# Antibody Fv mutations against a C-type lysozyme inhibitor domain-containing protein from Cyanophyceae

Target: MSPLLLVLALMAQASPWWENYDTTESFLCPNRGRVLLERNDSQASLISGGYRSTYFREPSQLPGIRYRNQGRSLILKGDILTLEQLPSRIQCTRTERV

Starting Fv, with heavy (HC) and light (LC) chains each numbered sequentially: VH: QVQLQQPGTDLVKPGASVKLSCKASGYTFTNAFLHWVKQRPGQGLEWIGNIFPKYDILNQNEKFKNKATLTVDKSSSTAYMHLSSLTSEDSAVYYCAIKLNRTSYWGQGTTLTVSS VL: DIVMTQSQKFMSTSVGDRVSVTCKASQNINDDLAWYQQKPGQSPKALIYSASNRQSGVPDRFTGSGSGTDFTLTISDVQSEDLTEYFCEQYFNNLHTFGGGTKLEIK

Predicted complex (target, then binder):
Amino acid sequence: MSPLLLVLALMAQASPWWENYDTTESFLCPNRGRVLLERNDSQASLISGGYRSTYFREPSQLPGIRYRNQGRSLILKGDILTLEQLPSRIQCTRTERV
Amino acid sequence: QVQLQQPGTDLVKPGASVKLSCKASGYTFTNAFLHWVKQRPGQGLEWIGNIFPKYDILNQNEKFKNKATLTVDKSSSTAYMHLSSLTSEDSAVYYCAIKLNRTSYWGQGTTLTVSS
Amino acid sequence: DIVMTQSQKFMSTSVGDRVSVTCKASQNINDDLAWYQQKPGQSPKALIYSASNRQSGVPDRFTGSGSGTDFTLTISDVQSEDLTEYFCEQYFNNLHTFGGGTKLEIK
């Protein structure tokens, strides 16, 4: 891997989420409350449970805009944000745009 | 490096109010939740609430809704917790903490003593 | 509110032993569970996030396991500095709760 590619890979892994996000959305999740999703075409940050967690865009033939980090997925389809960590699947409903 | 500075002690009389402070440095203050936690002597940790300054998000334990008021001053990167109508049950160590990069950073705590 | 229960307030152990501290949630919290260590007079120190992931700098003898409602912090080859207090915390929802704590004592 070239030094430039290595640097870009490390930056994608640790990218400053707050500088690159262009969309912020609010959802209400059963038994979890309000969560915020900050995202762009490459990354998303889920603001929930007193944490900010980063997920990376996952190209897929499955429906929806998908982001993944290890065993966790964020699946945005219409007004539904699904927080998936099998066997758990929580469907959150869009509230208002932040 | 992340630092949360809290005054070490405060002594107040029953019925009074106090405003506890937590001065943050070493990270972007507006982009992390800042949490407050109570610990009475010899007892466990009790979550009071948090605030996310970027979006003015406030989450608070219902037990403390009429006891504690959480605010921030973004210009000084300082969080405040106002405790009202103090009783001996409010004597405790109060920590501020942030959760960043999948870990947590804690202040040293302020020991509040409510005594006549 | 999600209640976190650490049923064993005190546990006796010896240096070199293997001990397990348990934490039970009143509802499914997935793996949104942290473990903390607190020594007397000190702030809590994060040990485990997401139920099983060790924080940087935490010795390998600390292992977190479980998901859903039942969680365990296992300390293998207990050291004298490990004889202190441990708390679990759920962060599944926006209203965090801690377990009541478990103090490890010398046998």

All structures and binding changes here are computed predictions, unconfirmed by measurement.

## HC T28V, LC N28R, LC F92Y

How do these mutations affect the starting baseline?

Result: They are predicted to diminish binding. In CDR-H1, HC V28 gains contact with target W18 and E19, while LC residue 28 remains unengaged. In CDR-L3, LC Y92 keeps phenylalanine's contact and backbone hydrogen bond with target R32 but loses target N31 and I90, a possible cause.

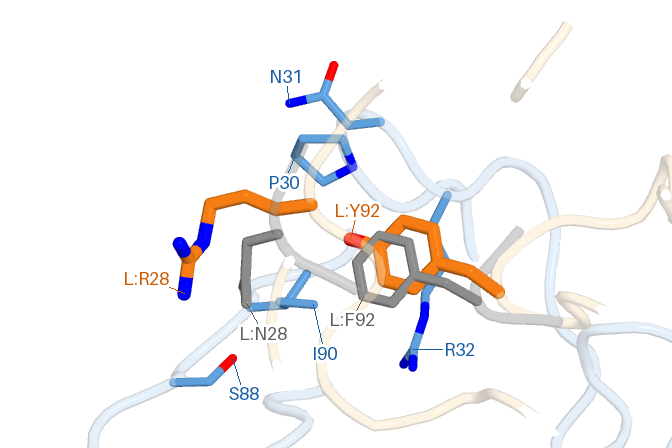
LC F92Y and N28R near target N31, R32 and I90, with old side chains gray, new ones orange and target residues blue. Dashes in these pictures mark polar contacts in a single prediction; the description keeps to bonds found in a majority of the models.

## HC F52W, LC N28S, LC F92S

What follows from enlarging one aromatic residue and removing another?

Result: The variant underperforms badly in silico. No reliable binding arrangement emerges. Tryptophan may crowd target I47, which HC F52 touches from CDR-H2, and serine cannot replace the nonpolar surface of LC F92. Neither explanation is tested separately.

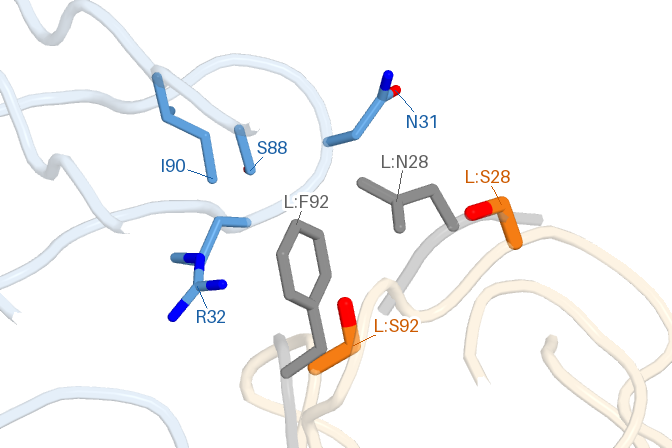
LC F92S and N28S with target N31, R32, S88 and I90.

## HC N31R, LC N53L, LC N94D

How does this combination fare?

Result: Binding is predicted to diminish. HC R31, replacing a marginal CDR-H1 contact, forms a salt bridge with target E38 but approaches the positive target R52. LC residue 53 stays unengaged. In CDR-L3, LC D94 loses asparagine's hydrogen bonds to the target backbone at R34 and G49, plausibly because aspartate cannot donate them. The hydrogen bond from LC F92 to target R32 also disappears.

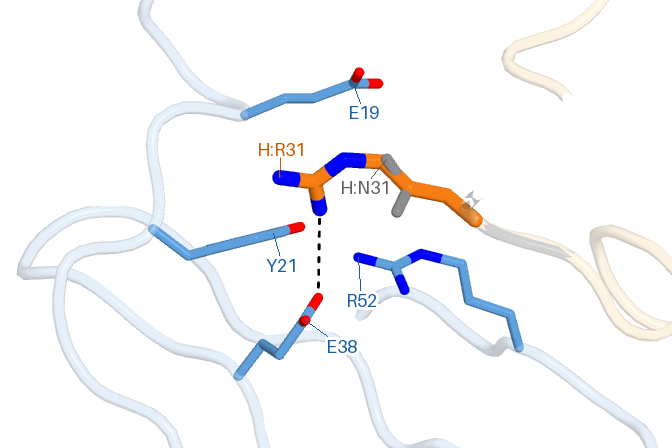
HC N31R near target E38 and R52, with the old binder laid onto the new pose.

## HC F33T, HC R102H

What do smaller residues in CDR-H1 and CDR-H3 do?

Result: This pair underperforms in silico. HC H102 lies against target Y51 and hydrogen-bonds to it, where arginine only grazed it. HC T33, however, keeps target G50 and loses I47. Giving up that hydrophobic contact may outweigh the gains.

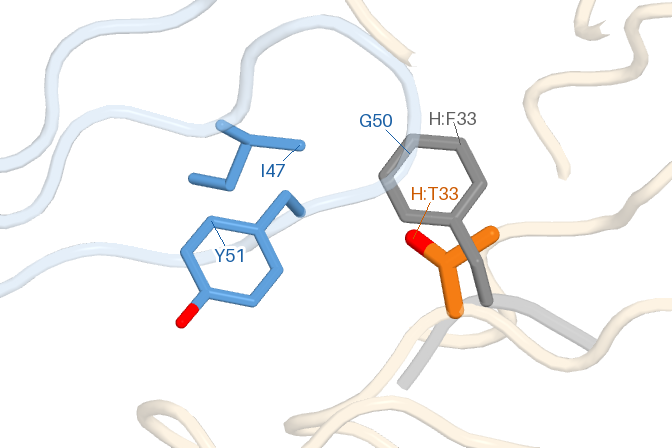
HC F33T with target I47, G50 and Y51.

## HC T28E, LC F92K

What happens when both positions become charged?

Result: The pair is predicted to diminish binding sharply. The model finds no convincing complex. HC T28 has no stable contact to lose, so suspicion falls on LC K92, which would put a positive charge where phenylalanine meets target R32 and I90.

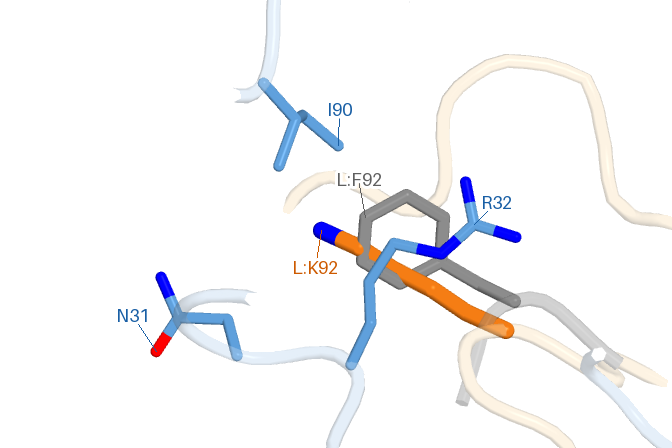
LC F92K near target N31, R32 and I90, with the variant laid onto the earlier design's pose.

## HC I57W, LC F92I, LC N93L

How does this hydrophobic set compare with the baseline?

Result: It underperforms in silico. HC W57 extends a CDR-H2 contact with target L36 to R34 and I47, and LC L93 still touches target R32. LC I92 also touches target R32 but loses the backbone hydrogen bond, along with target N31 and I90. LC N30 releases target S88. Hydrophobicity alone seems insufficient at LC position 92.

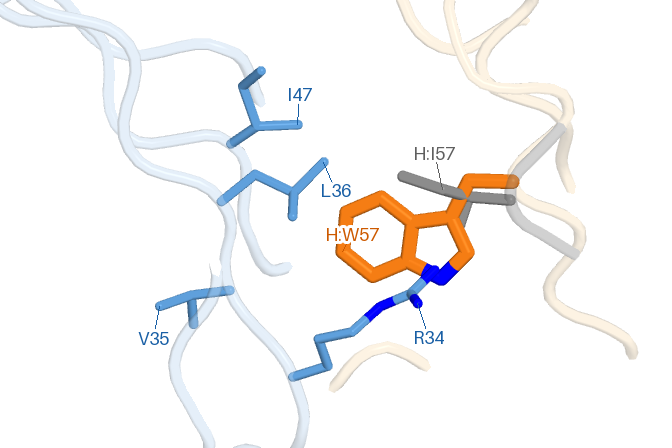
HC I57W with target R34, L36 and I47.

## LC H96N

What does this single CDR-L3 mutation do?

Result: It is predicted to boost binding and becomes the baseline. Asparagine preserves histidine's hydrogen bond to the backbone of target G49. HC H35 now meets target G50, and HC Y55 hydrogen-bonds to target T24. The smaller side chain may fit this loop better, though both added contacts also appear in underperforming variants.

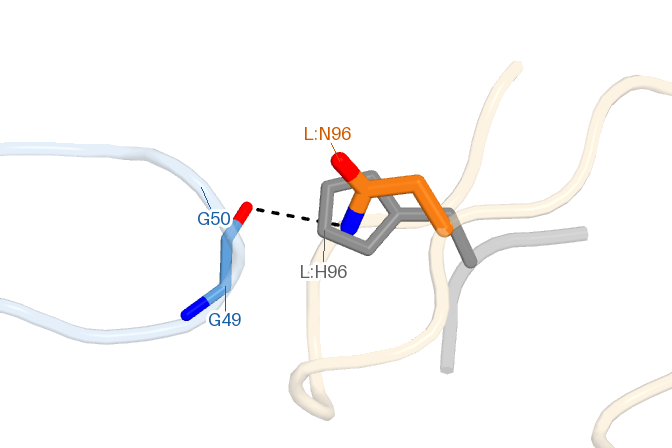
LC H96N with target G49 and G50.

## LC D31N, LC N94G

What comes of removing a charge and a side chain?

Result: The variant underperforms the new baseline in silico. In CDR-L1, LC N31 still hydrogen-bonds to target Q85, but aspartate's salt bridge with target R72 becomes a neutral hydrogen bond. LC G94 loses the bonds to the target backbone at R34 and G49, and LC Y91 also loses target G49. Either mutation could be responsible.

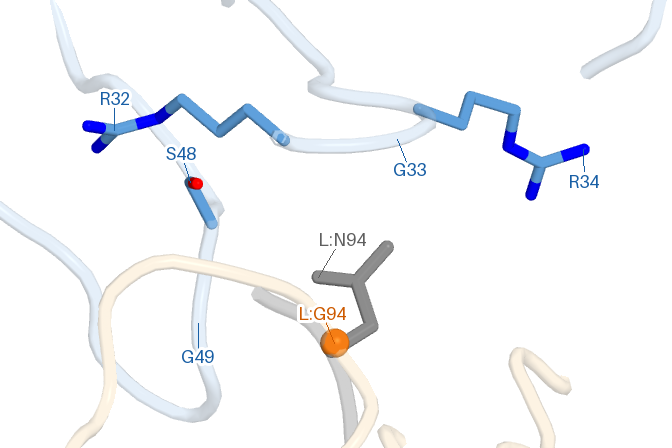
LC N94G with target R32, R34 and G49.

## LC N30K, LC S50P

How do these CDR-L1 and CDR-L2 mutations fare?

Result: Predicted binding diminishes steeply. No dependable pose is found. In the baseline, LC N30 hydrogen-bonds to target S88 and LC S50 to target R72. Proline lacks serine's hydroxyl and may distort its loop, while lysine adds positive charge facing an arginine-rich surface.

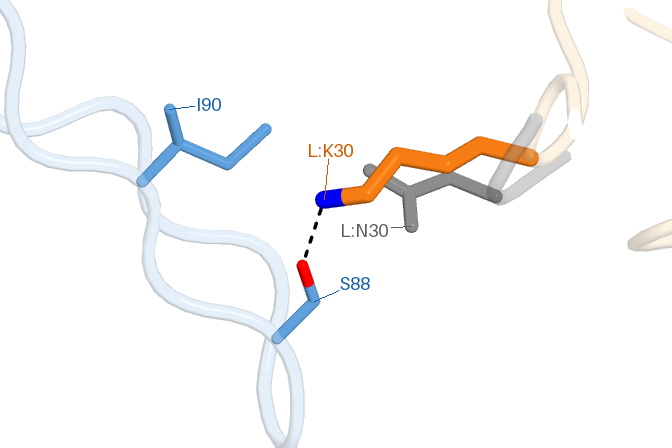
LC N30K with target S88 and I90.

## HC F33Y, HC F52K, LC S50R

What is the effect of making these positions more polar?

Result: In silico, the variant underperforms by a wide margin. The Fv adopts a different pose. HC Y33 leaves target I47, G50 and Y51 for T95 and E96, and HC K52 has no lasting partner. LC R50 sits near the like-charged target R97 instead of bonding to R72. Disrupting the aromatic contacts around target I47 may drive the shift.

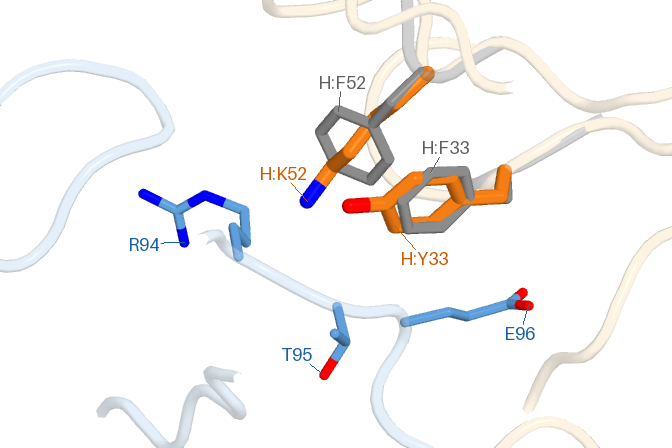
HC F33Y and F52K near target R94, T95 and E96, with the old binder laid onto the new pose.

## HC N101D, HC S104E, LC N93T

What do two CDR-H3 acids and a CDR-L3 threonine do?

Result: Together they are predicted to boost binding, and all are carried forward. Both HC positions previously lack stable contacts; now D101 brushes target Y51, R52 and T54, while E104 remains free. LC T93 keeps touching target R32. LC Q27 gains a hydrogen bond to the backbone of target N31, but HC I57, LC Y91 and LC F92 each shed contact. The contacts give no clear explanation, though negative charge may complement the target's arginines.

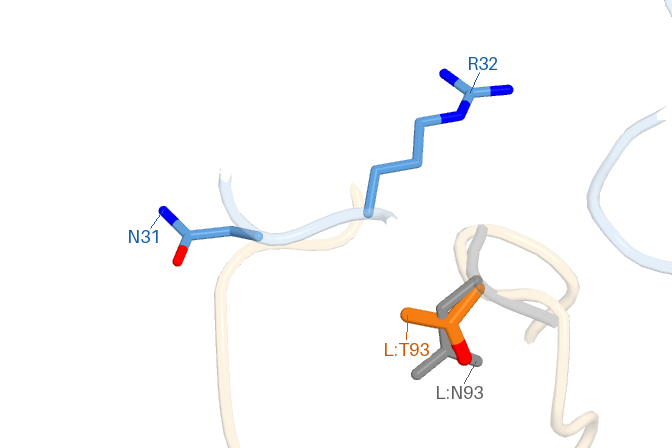
LC N93T with target N31 and R32.

## HC Y55R, HC K99Y, HC R102W

How does redistributing charged and aromatic residues affect the HC?

Result: A large drop in binding is predicted. In CDR-H2, HC R55 holds only target T24, abandoning tyrosine's contacts with L36, E38 and I47. In CDR-H3, HC Y99 touches target Y51 as lysine does, and HC W102 moves from grazing target Y51 and Q70 to engaging S53 and T54. HC F33 loses target Y51. The added bulk may displace the interface.

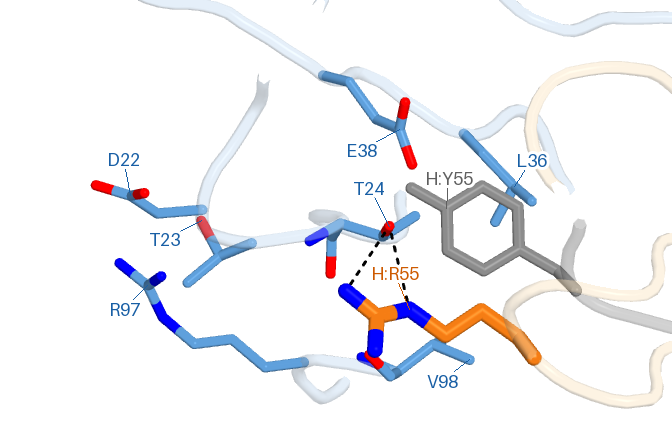
HC Y55R with target T24, L36, E38 and R97.

## HC Y55R

What does this mutation do alone?

Result: It underperforms in silico, though less severely than the triple variant. HC R55 retains target T24 and L36 and turns tyrosine's hydrogen bond with target E38 into a salt bridge. However, it loses target I47 and approaches the positive R97, while HC F33 again loses target Y51. Tyrosine's neutral ring and hydroxyl apparently suit this mixed surface better.

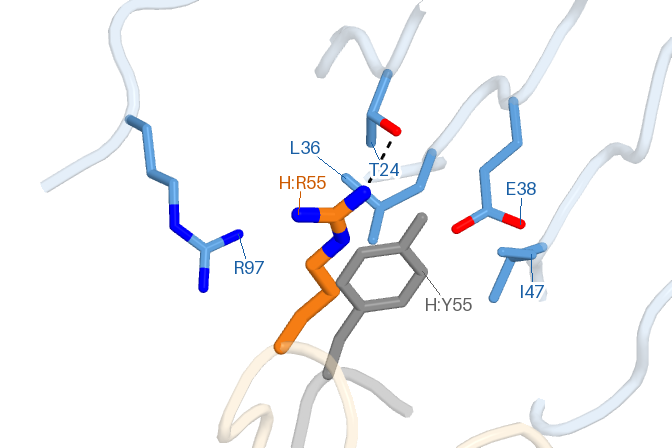
HC Y55R with target T24, L36, E38, I47 and R97.

## HC F33M, LC F92D

What happens when both phenylalanines are replaced?

Result: The mutations are predicted to diminish binding greatly. No trustworthy complex forms in the model. Flexible methionine may poorly mimic the ring against target I47, G50 and Y51. Aspartate could attract target R32 but offers little nonpolar surface for target I90.

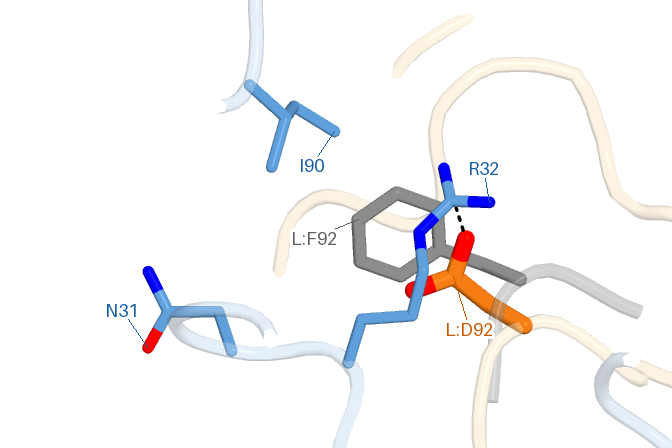
LC F92D with target N31, R32 and I90.

## HC K54R, LC S50R, LC N94M

How do these larger side chains fare?

Result: The baseline outperforms them in silico. In CDR-H2, HC R54 keeps the salt bridge with target E38 and adds a hydrogen bond to target S15, but nears the positive R52. LC R50 replaces a hydrogen bond to target R72 with likely repulsion. LC M94 trades hydrogen bonds to the target backbone for contact with target I47 and S48, while HC Y55 loses target I47. Any of these could contribute.

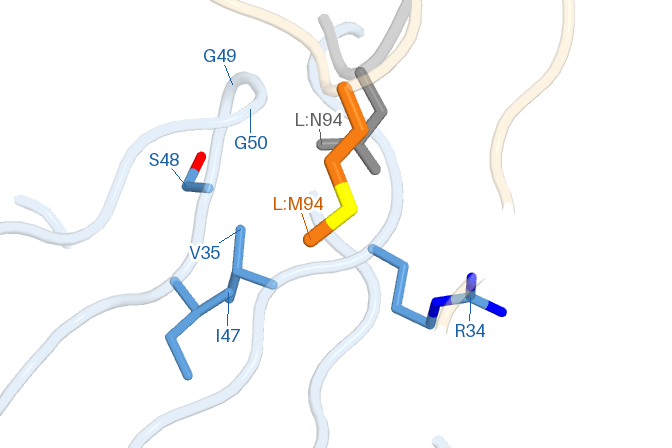
LC N94M with target R34, I47, S48 and G49.

## LC N30V, LC L95V

What do valines in CDR-L1 and CDR-L3 do?

Result: The variant outperforms the baseline in silico and replaces it. LC V30 rests against target S88 instead of hydrogen-bonding to it, suggesting that bond is dispensable. LC residue 95 has no stable target contact before or after, though valine might alter the loop's shape. HC Y55 gains contact with target R97. Neither mutation can be credited individually.

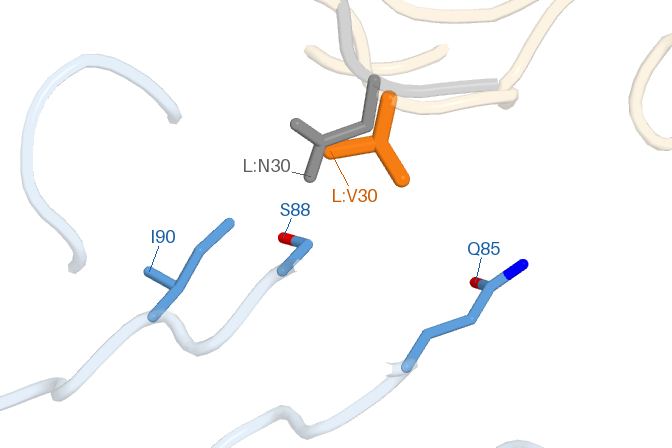
LC N30V with target Q85, S88 and I90.

## The best design

The best design carries HC N101D and S104E with LC N30V, N93T, L95V and H96N. It far outperforms the start in silico, and its interface is modelled with confidence. In this model, HC E104 also hydrogen-bonds to target Y51.

Final Fv: VH: QVQLQQPGTDLVKPGASVKLSCKASGYTFTNAFLHWVKQRPGQGLEWIGNIFPKYDILNQNEKFKNKATLTVDKSSSTAYMHLSSLTSEDSAVYYCAIKLDRTEYWGQGTTLTVSS VL: DIVMTQSQKFMSTSVGDRVSVTCKASQNIVDDLAWYQQKPGQSPKALIYSASNRQSGVPDRFTGSGSGTDFTLTISDVQSEDLTEYFCEQYFTNVNTFGGGTKLEIK

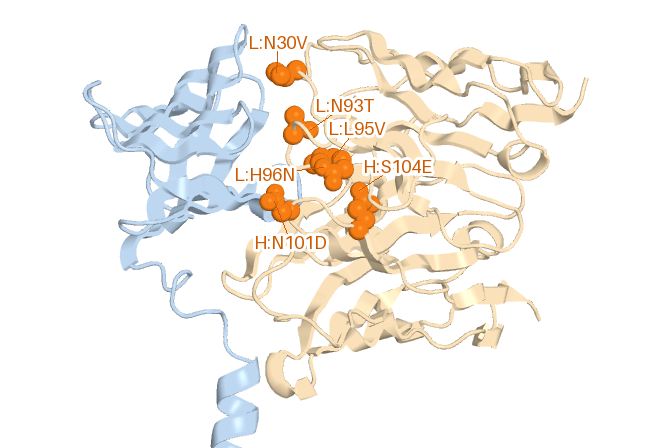
The final complex, with the target pale blue, the binder pale orange and side chains that differ from the start as orange spheres.

## What this target wants

The predictions favor aromatic side chains at HC F33, F52 and Y55 around target I47, with LC Y91 and HC K99 against target Y51. They also favor phenylalanine at LC 92, beside target R32 and I90. Every variant replacing it underperforms, although always with other mutations present.

The exposed target backbone at R34 and G49 appears to need compact hydrogen-bonding partners, supplied by LC N94 and N96. LC H96N is the only gain traced to a single mutation.

Charges are best paired as modelled: LC D31 with target R72, LC D32 with target R32, and HC K54 with target E38. Small residues suit LC 30, 50 and 93, and CDR-H3 accommodates acids at HC 101 and 104.

The predictions argue against adding positive charge near target R32, R52, R72 or R97, and against trading established aromatic contacts or backbone hydrogen bonds for new contacts elsewhere.